# Designing an antibody Fv against a Thermoactinomycetaceae signal transducing protein

The target is a signal transducing protein from Thermoactinomycetaceae: MLFREKMIVIHQSFGTPRVLYSLRNRLERHNIHSELRIHRGKKQWTTCQLLVPKKEYPKALELLNRYKKELEQA

The starting Fv, with heavy chain (HC) and light chain (LC) each numbered sequentially: VH: QVQLQQSGPRLVRPSQTLSLTCAISGDSITNILFSWNWIRQSPSRGLEWLGYTDYDGRWKNDYAVSVKSRITVNPDTSRNQFTLQLNSVTPEDTALYYCARLLLNYPFEYWGQGTLVTVSS VL: QSALTQPASVSGSPGQSITISCTGTSSDSRMAEAASWYQQHPDKAPKVLLYYVNERRSGVSSRFSGSKSGNTASLTISGLQAEDQADYHCSSALNDNTWVFGGGTKLTVL

Here is the predicted structure of the unmutated complex.
């Protein structure tokens, strides 16, 4: 039987997903699987969610916080 | 460290075109994580977002409805800068103009020093 | 006429806590997702304090905190200090690419 990992939202934003693509690439370099869910609404309103396996959440959160600091200092 | 340096005239006559420049250092105007924005501030309207340009393989723009018919924001990749052009100005366009970098969907994290523009005869 | 409504002024004494509200007056504003707060001292550009409602920019004191309820975002400043005297602006997105600011709140300390 195939076992599906529980995925949880680690980051949610609106608008273009370009920041989340960048974060996803960083997670992949650290062997963390991630999914990007994009919901497009009316009046050019887009909601983006980045999800990771629950078991990877502590490491993924650490990487997200480090990435945010890099963006603020870039 | 990112810095935004503004330049342009402080006095513009009514009906003329207001033109301001924002030069970027410490980052590239083609950085796909950011957009490049103009915001103005006046006592009567407070802070007012005017428009932006960004790059994600092609240049995109959008503008505030209040100025959309008169405004253009243009990138210049060779000089790593962007400009505001506001046509047909009136005294109501008198304001302190800022450029700002926006991390997409986020805060306006870096601002230029501001340029006070007076529209008067 | 701003799509975001702030009180024009608030005041407090050193050591007190104060709260500044920002309420969307249009269904197009997204305070729950996109609220940001800026501090502006005289003759200076605004400086971001909070974004995504309650996330602090690196280097901002933990005395600044944010919250939301419905279409209202709030900035709370605890342990009020003289240097907190400034204008405070909220903002939110109208859509993916466009933005709106509140009218601003002047904070007077003592």

All structures and outcomes here are computed predictions, untested by experiment.

## Candidate 1

Q: What does LC A93R, in CDR-L3, do to the starting design?

A: It is predicted to be very harmful. LC Ala93 rests against target Trp45, and with arginine the complex cannot be modelled reliably. Crowding is conceivable, but no dependable contacts establish a cause. The starting design remains the current lead.

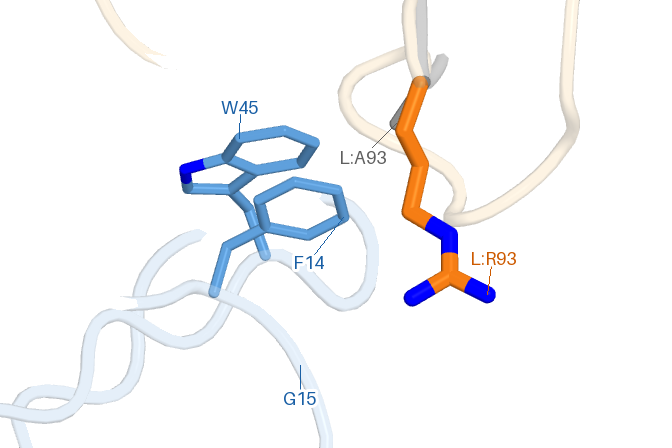
LC A93R is laid onto the earlier design's pose near target Phe14 and Trp45, with the old side chain gray, the new one orange and target residues blue. Each close-up shows one of several predicted models, with close polar atoms joined by dashes; some don't hold up in repeat predictions, and the text doesn't count them.

## Candidate 2

Q: How does LC N95Q+W99L, in CDR-L3, fare?

A: The pair is predicted to be strongly harmful. LC Asn95 originally touches target Gln44, while LC Trp99 has no consistent target contact. The variant has no trustworthy binding geometry. The tryptophan may support the antibody's own structure, but neither replacement is tested alone.

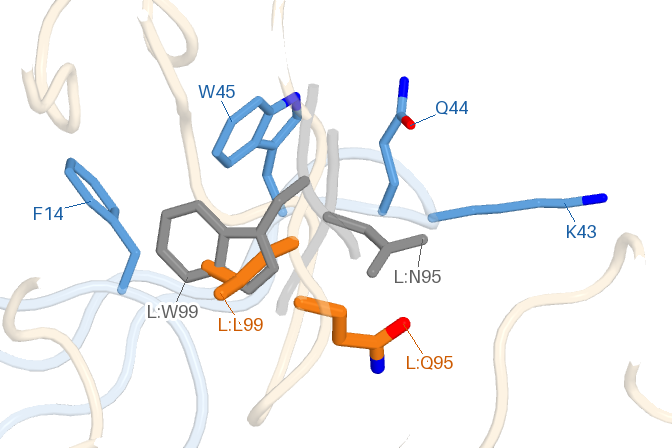
LC N95Q+W99L is shown with target Phe14, Gln44 and Trp45.

## Candidate 3

Q: What follows from HC N105E, in CDR-H3?

A: This replacement is predicted to be harmful. HC Asn105 hydrogen-bonds to the backbone of target Phe14. Glutamate adds charge and lacks the amide's hydrogen-bond donor, but the resulting model is too uncertain to show whether either matters.

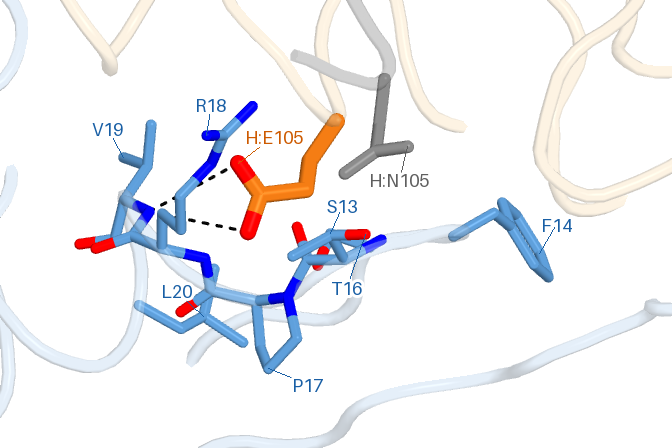
HC N105E appears beside target Ser13, Phe14 and Thr16 through Leu20.

## Candidate 4

Q: What happens with HC L104K plus LC R30E?

A: The combination is predicted to be harmless, without displacing the current lead. In CDR-H3, HC Leu104 touches target Thr16 and Arg18; lysine keeps only Arg18 and brings like charges together. LC residue 30 lies against target Trp45 with either charge. Elsewhere, new packing on target His11, Val19 and Glu72 may offset a lost hydrogen bond from LC Tyr51 to Glu72.

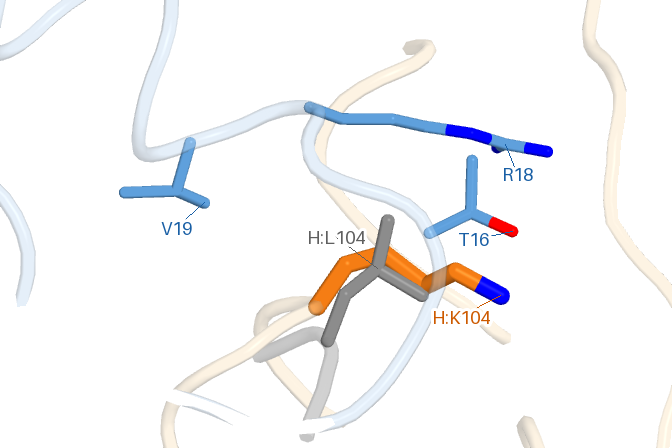
HC L104K is shown with target Thr16, Arg18 and Val19.

## Candidate 5

Q: How does HC G26L+D54G, in CDR-H1 and CDR-H2, compare?

A: It is predicted to be harmless, and the current lead stays. HC residue 26 has no regular target partner before or after. Removing HC Asp54 costs a salt bridge to target Arg18, perhaps tolerably because HC Asp56 supplies another. Packing also shifts, growing at target Val19 and Trp45 and shrinking at Thr16 and Gln44.

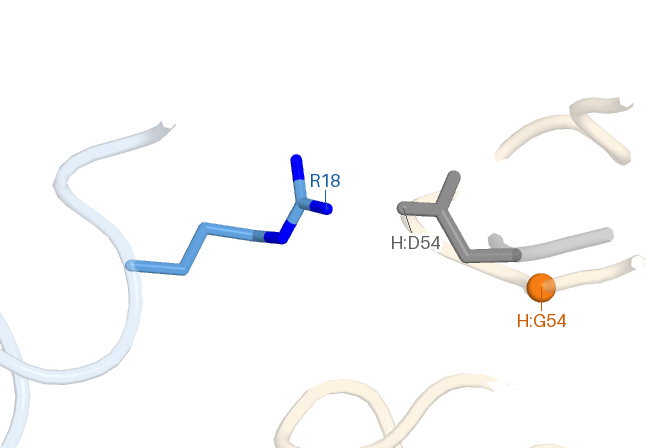
HC D54G is drawn beside target Arg18.

## Candidate 6

Q: What is the effect of HC I32K+E109M, in CDR-H1 and CDR-H3?

A: The pair is predicted to be helpful and becomes the current lead. HC Ile32 only grazes target Arg18, whereas Lys32 makes a backbone hydrogen bond to it. HC Glu109 skims target Leu71 and Glu72, whereas Met109 settles against Glu72. HC Leu103 also gains contact with target Val19. Removing a negative charge near Glu72 plausibly eases repulsion, although either replacement could supply the gain.

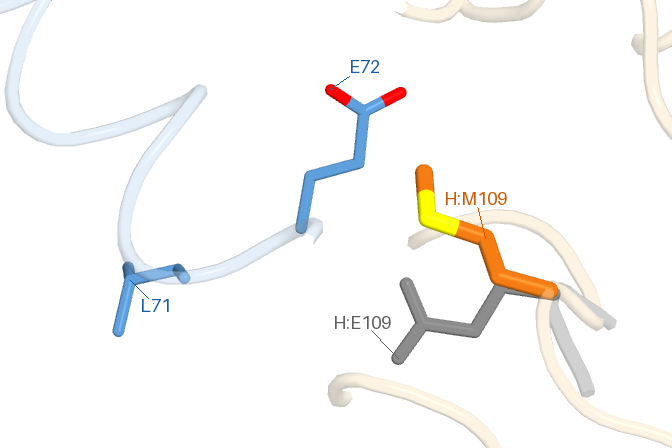
HC E109M is shown with target Leu71 and Glu72.

## Candidate 7

Q: Where does HC Y55L+D56E+L104P plus LC L94M leave the design?

A: This set is predicted to be very harmful. HC residue 55 loses its backbone hydrogen bond to target Arg18, and HC Pro104 keeps Thr16 but releases Arg18. HC Glu56 preserves the Arg18 salt bridge, and LC Met94 the backbone bond to target Trp45. Contacts with target Val19 and Gln44 are lost elsewhere. Proline may distort CDR-H3, but its share cannot be separated.

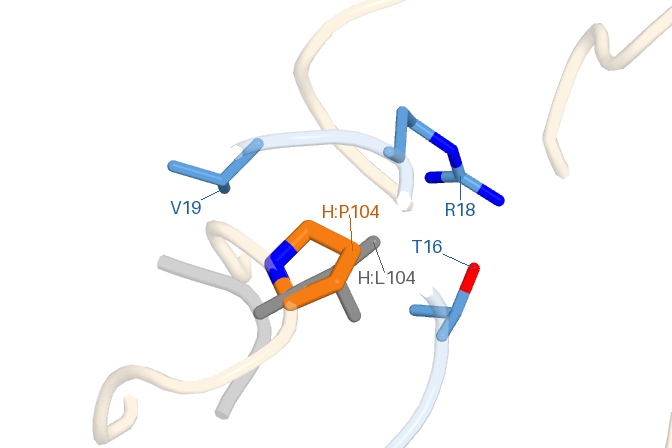
HC L104P appears with target Thr16, Arg18 and Val19.

## Candidate 8

Q: What comes of HC K32D+L33T plus LC Y52L+D96F?

A: Together they are predicted to be severely harmful, leaving no credible docked arrangement. In the current lead, HC Lys32 and Leu33 meet target Arg18 and Val19, and LC Tyr52 covers Ser13 and Phe14. LC Asp96, in CDR-L3, nestles among target Gly15, Gln44, Trp45 and Thr46, hydrogen-bonding to Thr46's side chain and backbone. A phenyl ring cannot reproduce those bonds, which is one possible cause.

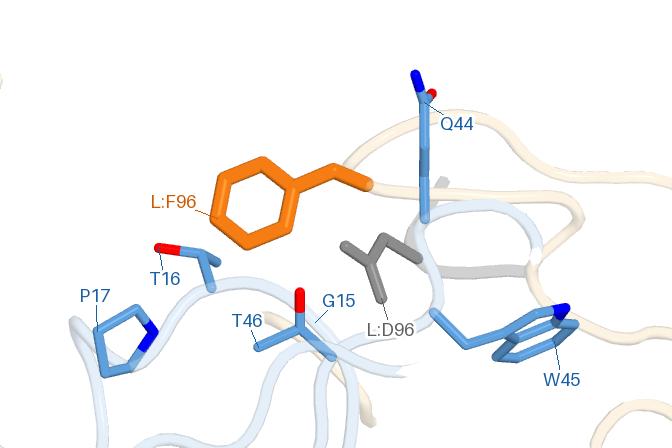
LC D96F is shown with target Gly15, Gln44, Trp45 and Thr46.

## Candidate 9

Q: How does the design respond to HC Y106R plus LC D96H?

A: The change is predicted to be very harmful. It replaces HC Tyr106, which hydrogen-bonds to target His11, and the LC aspartate that holds Thr46. No reliable complex emerges. Histidine may fit the aspartate's compact polar site poorly, though the arginine could also contribute.

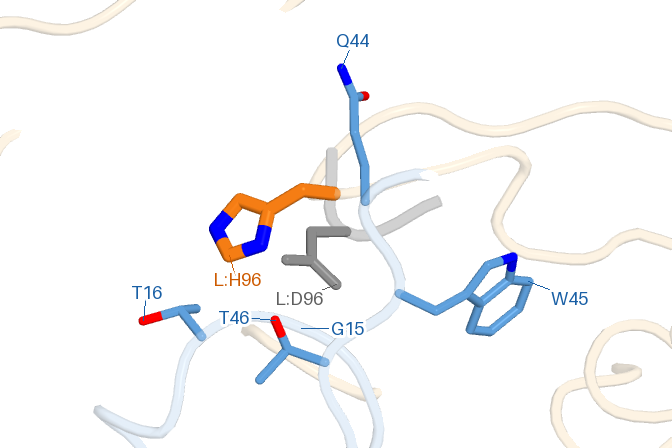
LC D96H is drawn among target Gly15, Gln44, Trp45 and Thr46.

## Candidate 10

Q: What does LC E55Q+N95R, in CDR-L2 and CDR-L3, do?

A: It is predicted to be harmless and is not carried forward. Neutral LC Gln55 gives up the salt bridge to target Lys68, while LC Arg95 keeps the contact with target Gln44 and adds a hydrogen bond. The effects may cancel, or both may be small.

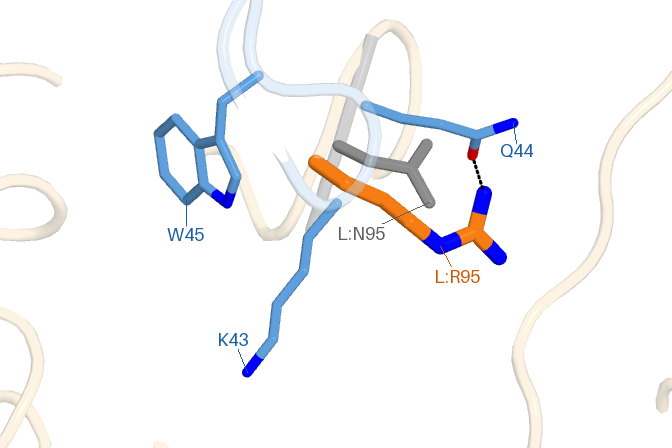
LC N95R is shown with target Lys43, Gln44 and Trp45.

## Candidate 11

Q: What results from HC R101Y plus LC R30M+R57H+D96N?

A: The result is predicted to be strongly harmful. HC Tyr101 retains the bond to target Ala74's backbone, LC Met30 adds Phe14 to its Trp45 contact, and LC His57 leans more fully on Glu72. LC Asn96 still bonds to target Gln44 and Thr46.

Within CDR-H3, Asn105 gains contacts while Leu103, Leu104 and Met109 lose target Val19, Thr16 and Glu72, respectively. That shift or the altered charges may matter, but the contacts do not readily explain so large a decline.

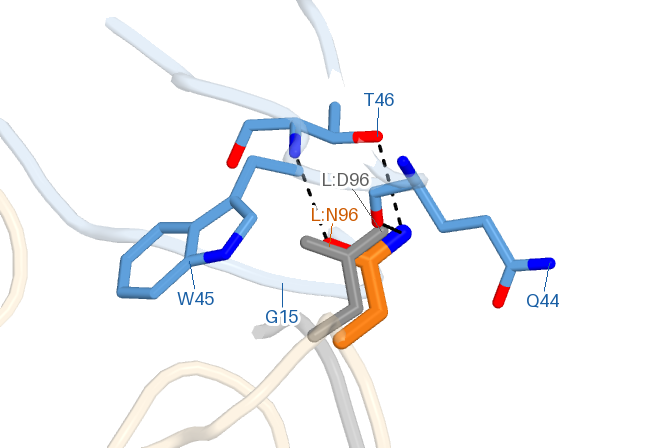
LC D96N appears with target Gly15, Gln44, Trp45 and Thr46.

## Candidate 12

Q: How does LC E55D+N95G compare with the current lead?

A: The pair is predicted to be harmless, so the lead is unchanged. The shorter LC Asp55 still reaches target Lys68, while LC Gly95 only brushes Gln44 and Trp45. LC Glu33 gains a hydrogen bond to target Gln12, and LC Asp96 loses contact with Gly15. The side chain at LC position 95 appears dispensable.

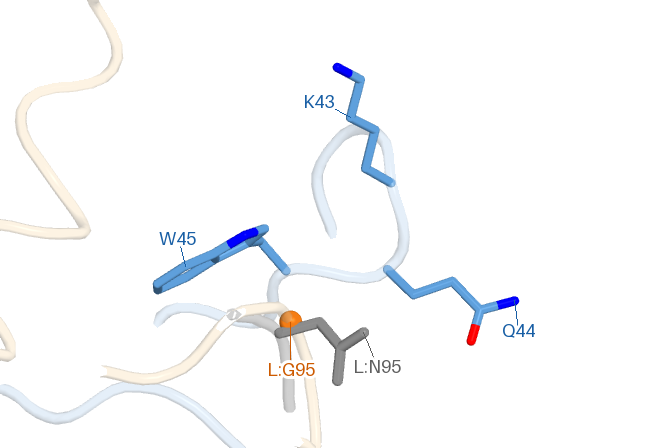
LC N95G is drawn beside target Lys43, Gln44 and Trp45.

## Candidate 13

Q: What happens with HC N105R+Y110L plus LC L94I+N95W?

A: These replacements are predicted to be very harmful, and the antibody can no longer be placed with confidence. Beforehand, HC Asn105 bonds to the target backbone at Phe14 and Thr16, and HC Tyr110 at Glu72 and Gln73. LC Leu94 and Asn95 meet target Trp45 and Gln44. A long, positive arginine may suit the loop near target Arg18 poorly, but any of the four could be responsible.

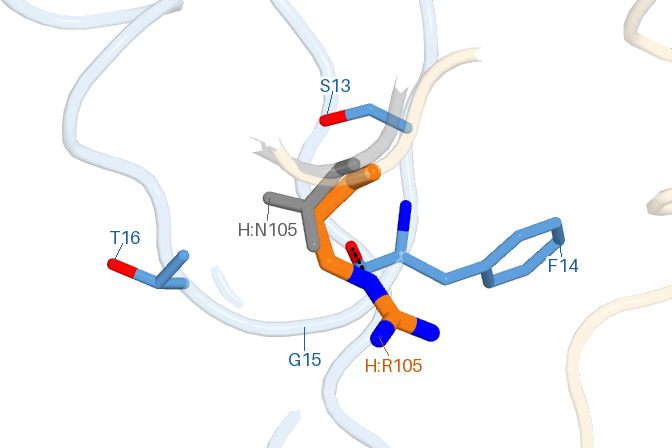
HC N105R is shown with target Ser13 through Thr16.

## Candidate 14

Q: What is the effect of HC Y55L+L104I?

A: It is predicted to be harmless, and the current lead stands. HC Leu55 keeps the backbone hydrogen bond to target Arg18, which needs no aromatic ring. HC Ile104 loses target Thr16 but stays against Arg18. This suggests that Y55L alone does not account for candidate 7, and that Arg18 is position 104's more important partner.

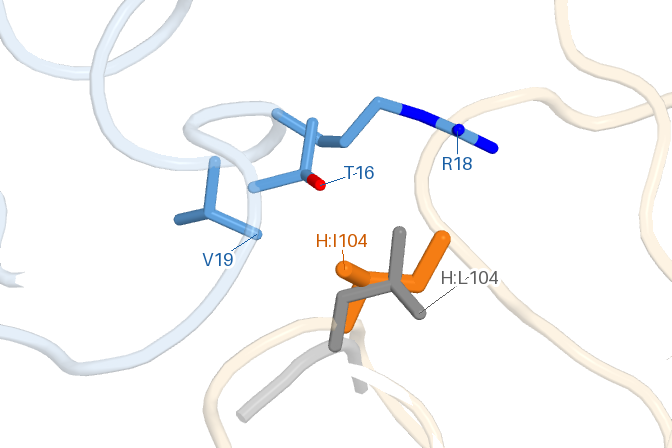
HC L104I appears with target Thr16, Arg18 and Val19.

## Candidate 15

Q: What does LC A93R do when made on the current lead?

A: Here it is predicted to be helpful, and it is kept. LC Ala93 hardly reaches target Trp45, whereas arginine lies against Phe14 and Trp45 and hydrogen-bonds to Phe14's backbone. Its long stem and donor-rich tip plausibly suit aromatic rings beside a backbone carbonyl. Only HC I32K+E109M distinguishes this design from candidate 1, and the contacts do not explain the reversal.

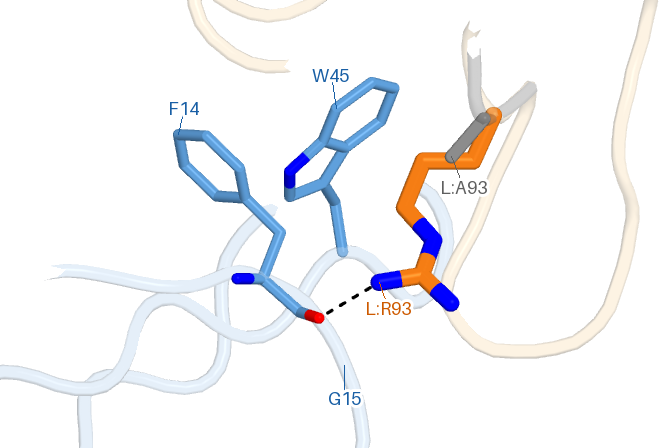
LC A93R is shown with target Phe14, Gly15 and Trp45.

## Candidate 16

Q: How does HC L104K+N105E fare?

A: The pair is predicted to be harmful. HC Glu105 trades asparagine's bonds to the target backbone at Phe14 and Thr16 for bonds at Arg18, Val19 and Leu20. HC Lys104 loses target Thr16 and puts positive charge near Arg18, while HC Tyr55 and Tyr106 lose their bonds to Arg18 and His11. These costs may outweigh the new bonds, though candidate 4 tolerates the same lysine.

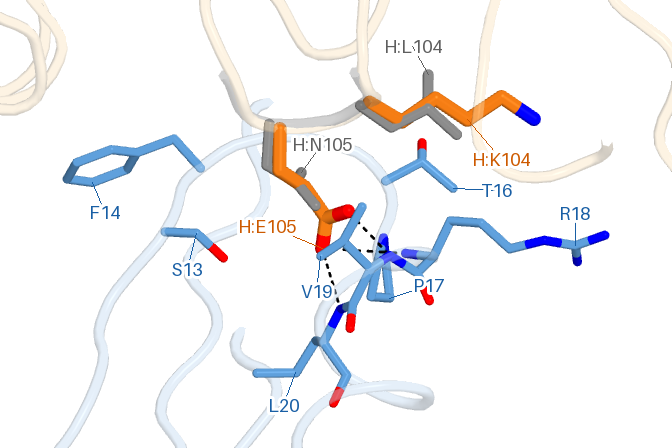
HC L104K+N105E is drawn with target Ser13, Phe14 and Thr16 through Leu20.

## Candidate 17

Q: What follows from HC N105E+Y106G+P107A plus LC M31Y?

A: This set is predicted to be helpful and becomes the current lead. HC Glu105 again swaps asparagine's bonds for the backbone of target Arg18, Val19 and Leu20, and also bonds to Ser13. A target helix begins here, where exposed backbone NH groups can welcome a carboxylate.

HC Gly106 gives up tyrosine's contacts with target His11, Val19 and Lys68, and HC residue 107 remains without a steady partner. LC Tyr31 touches target Trp45 as methionine does. Elsewhere, contacts grow at target His11, Glu72 and Gln73, while LC Tyr52 leaves Phe14. Given candidates 3 and 16, glutamate may need a more flexible loop, although no variant isolates this.

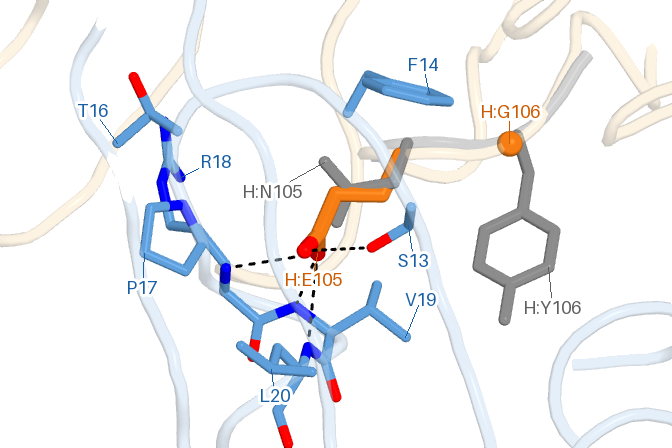
HC N105E+Y106G appears with target Ser13, Phe14 and Thr16 through Leu20.

## Candidate 18

Q: What comes of LC Y52R+V53A, in CDR-L2?

A: It is predicted to be helpful and is carried forward. LC Arg52 keeps tyrosine's packing against target His11 and Ser13, despite approaching the like charge of Lys68. LC residue 53 has no stable target contact either way. The gain may be indirect: LC Glu33 now bonds to target Gln12 and LC Arg57 to Glu72's backbone, although LC Ala34 loses Trp45.

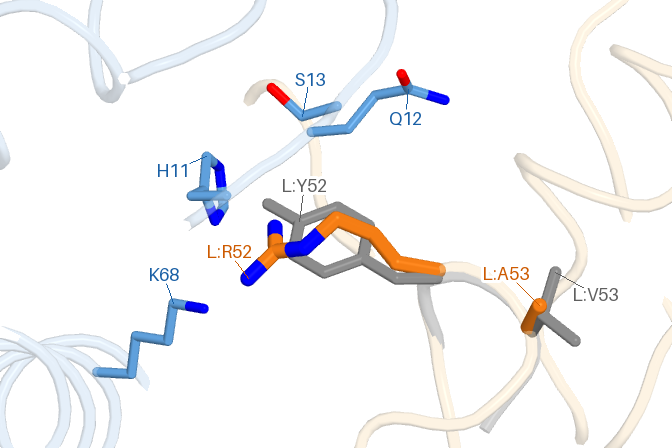
LC Y52R+V53A is shown with target His11, Gln12, Ser13 and Lys68.

## What this target wants from a binder

Candidate 18 is the best design, with a confidently modelled interface predicted to be far better than the starting one. It carries HC I32K+N105E+Y106G+P107A+E109M and LC M31Y+Y52R+V53A+A93R.

Its sequence: VH: QVQLQQSGPRLVRPSQTLSLTCAISGDSITNKLFSWNWIRQSPSRGLEWLGYTDYDGRWKNDYAVSVKSRITVNPDTSRNQFTLQLNSVTPEDTALYYCARLLLEGAFMYWGQGTLVTVSS VL: QSALTQPASVSGSPGQSITISCTGTSSDSRYAEAASWYQQHPDKAPKVLLYRANERRSGVSSRFSGSKSGNTASLTISGLQAEDQADYHCSSRLNDNTWVFGGGTKLTVL

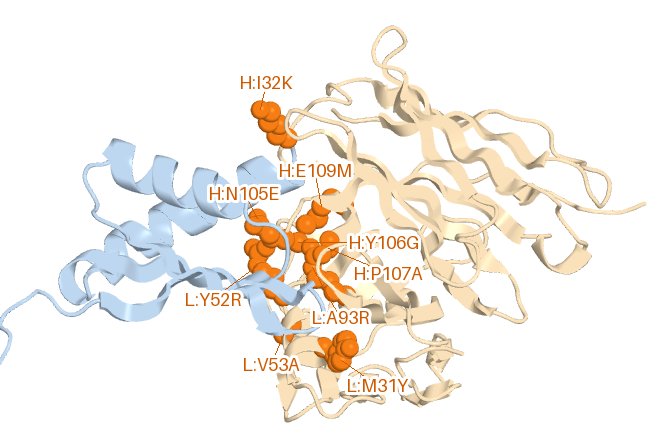
The final complex shows the target in pale blue and the binder in pale orange, with side chains that differ from the start as orange spheres.

Around target Arg18 and Val19, the predictions favor an acidic partner such as HC Asp56, with aliphatic packing from HC positions 33 and 104. Glutamate at HC 105 can engage the start of the helix, but is favored only in the combination containing HC Gly106, HC Ala107 and LC Tyr31.

At target Phe14 and Trp45, they favor LC Arg93, in a background containing HC Lys32 and Met109, with CDR-L1 packing alongside. Next to target Thr46, they favor keeping the small, acidic LC Asp96: every candidate replacing it fares far worse, though each carries other replacements.

At target Glu72, they favor uncharged packing from HC Met109 and hydrogen bonds from LC Tyr51, Arg57 and Ser58. A large side chain at LC 52 covers target His11 and Ser13.

HC positions 54 and 55 and LC positions 55 and 95 tolerate some variation. The predictions argue against combinations containing proline at HC 104, arginine at HC 105 or 106, or leucine at LC 99, and against assuming that a replacement behaves alike in every background.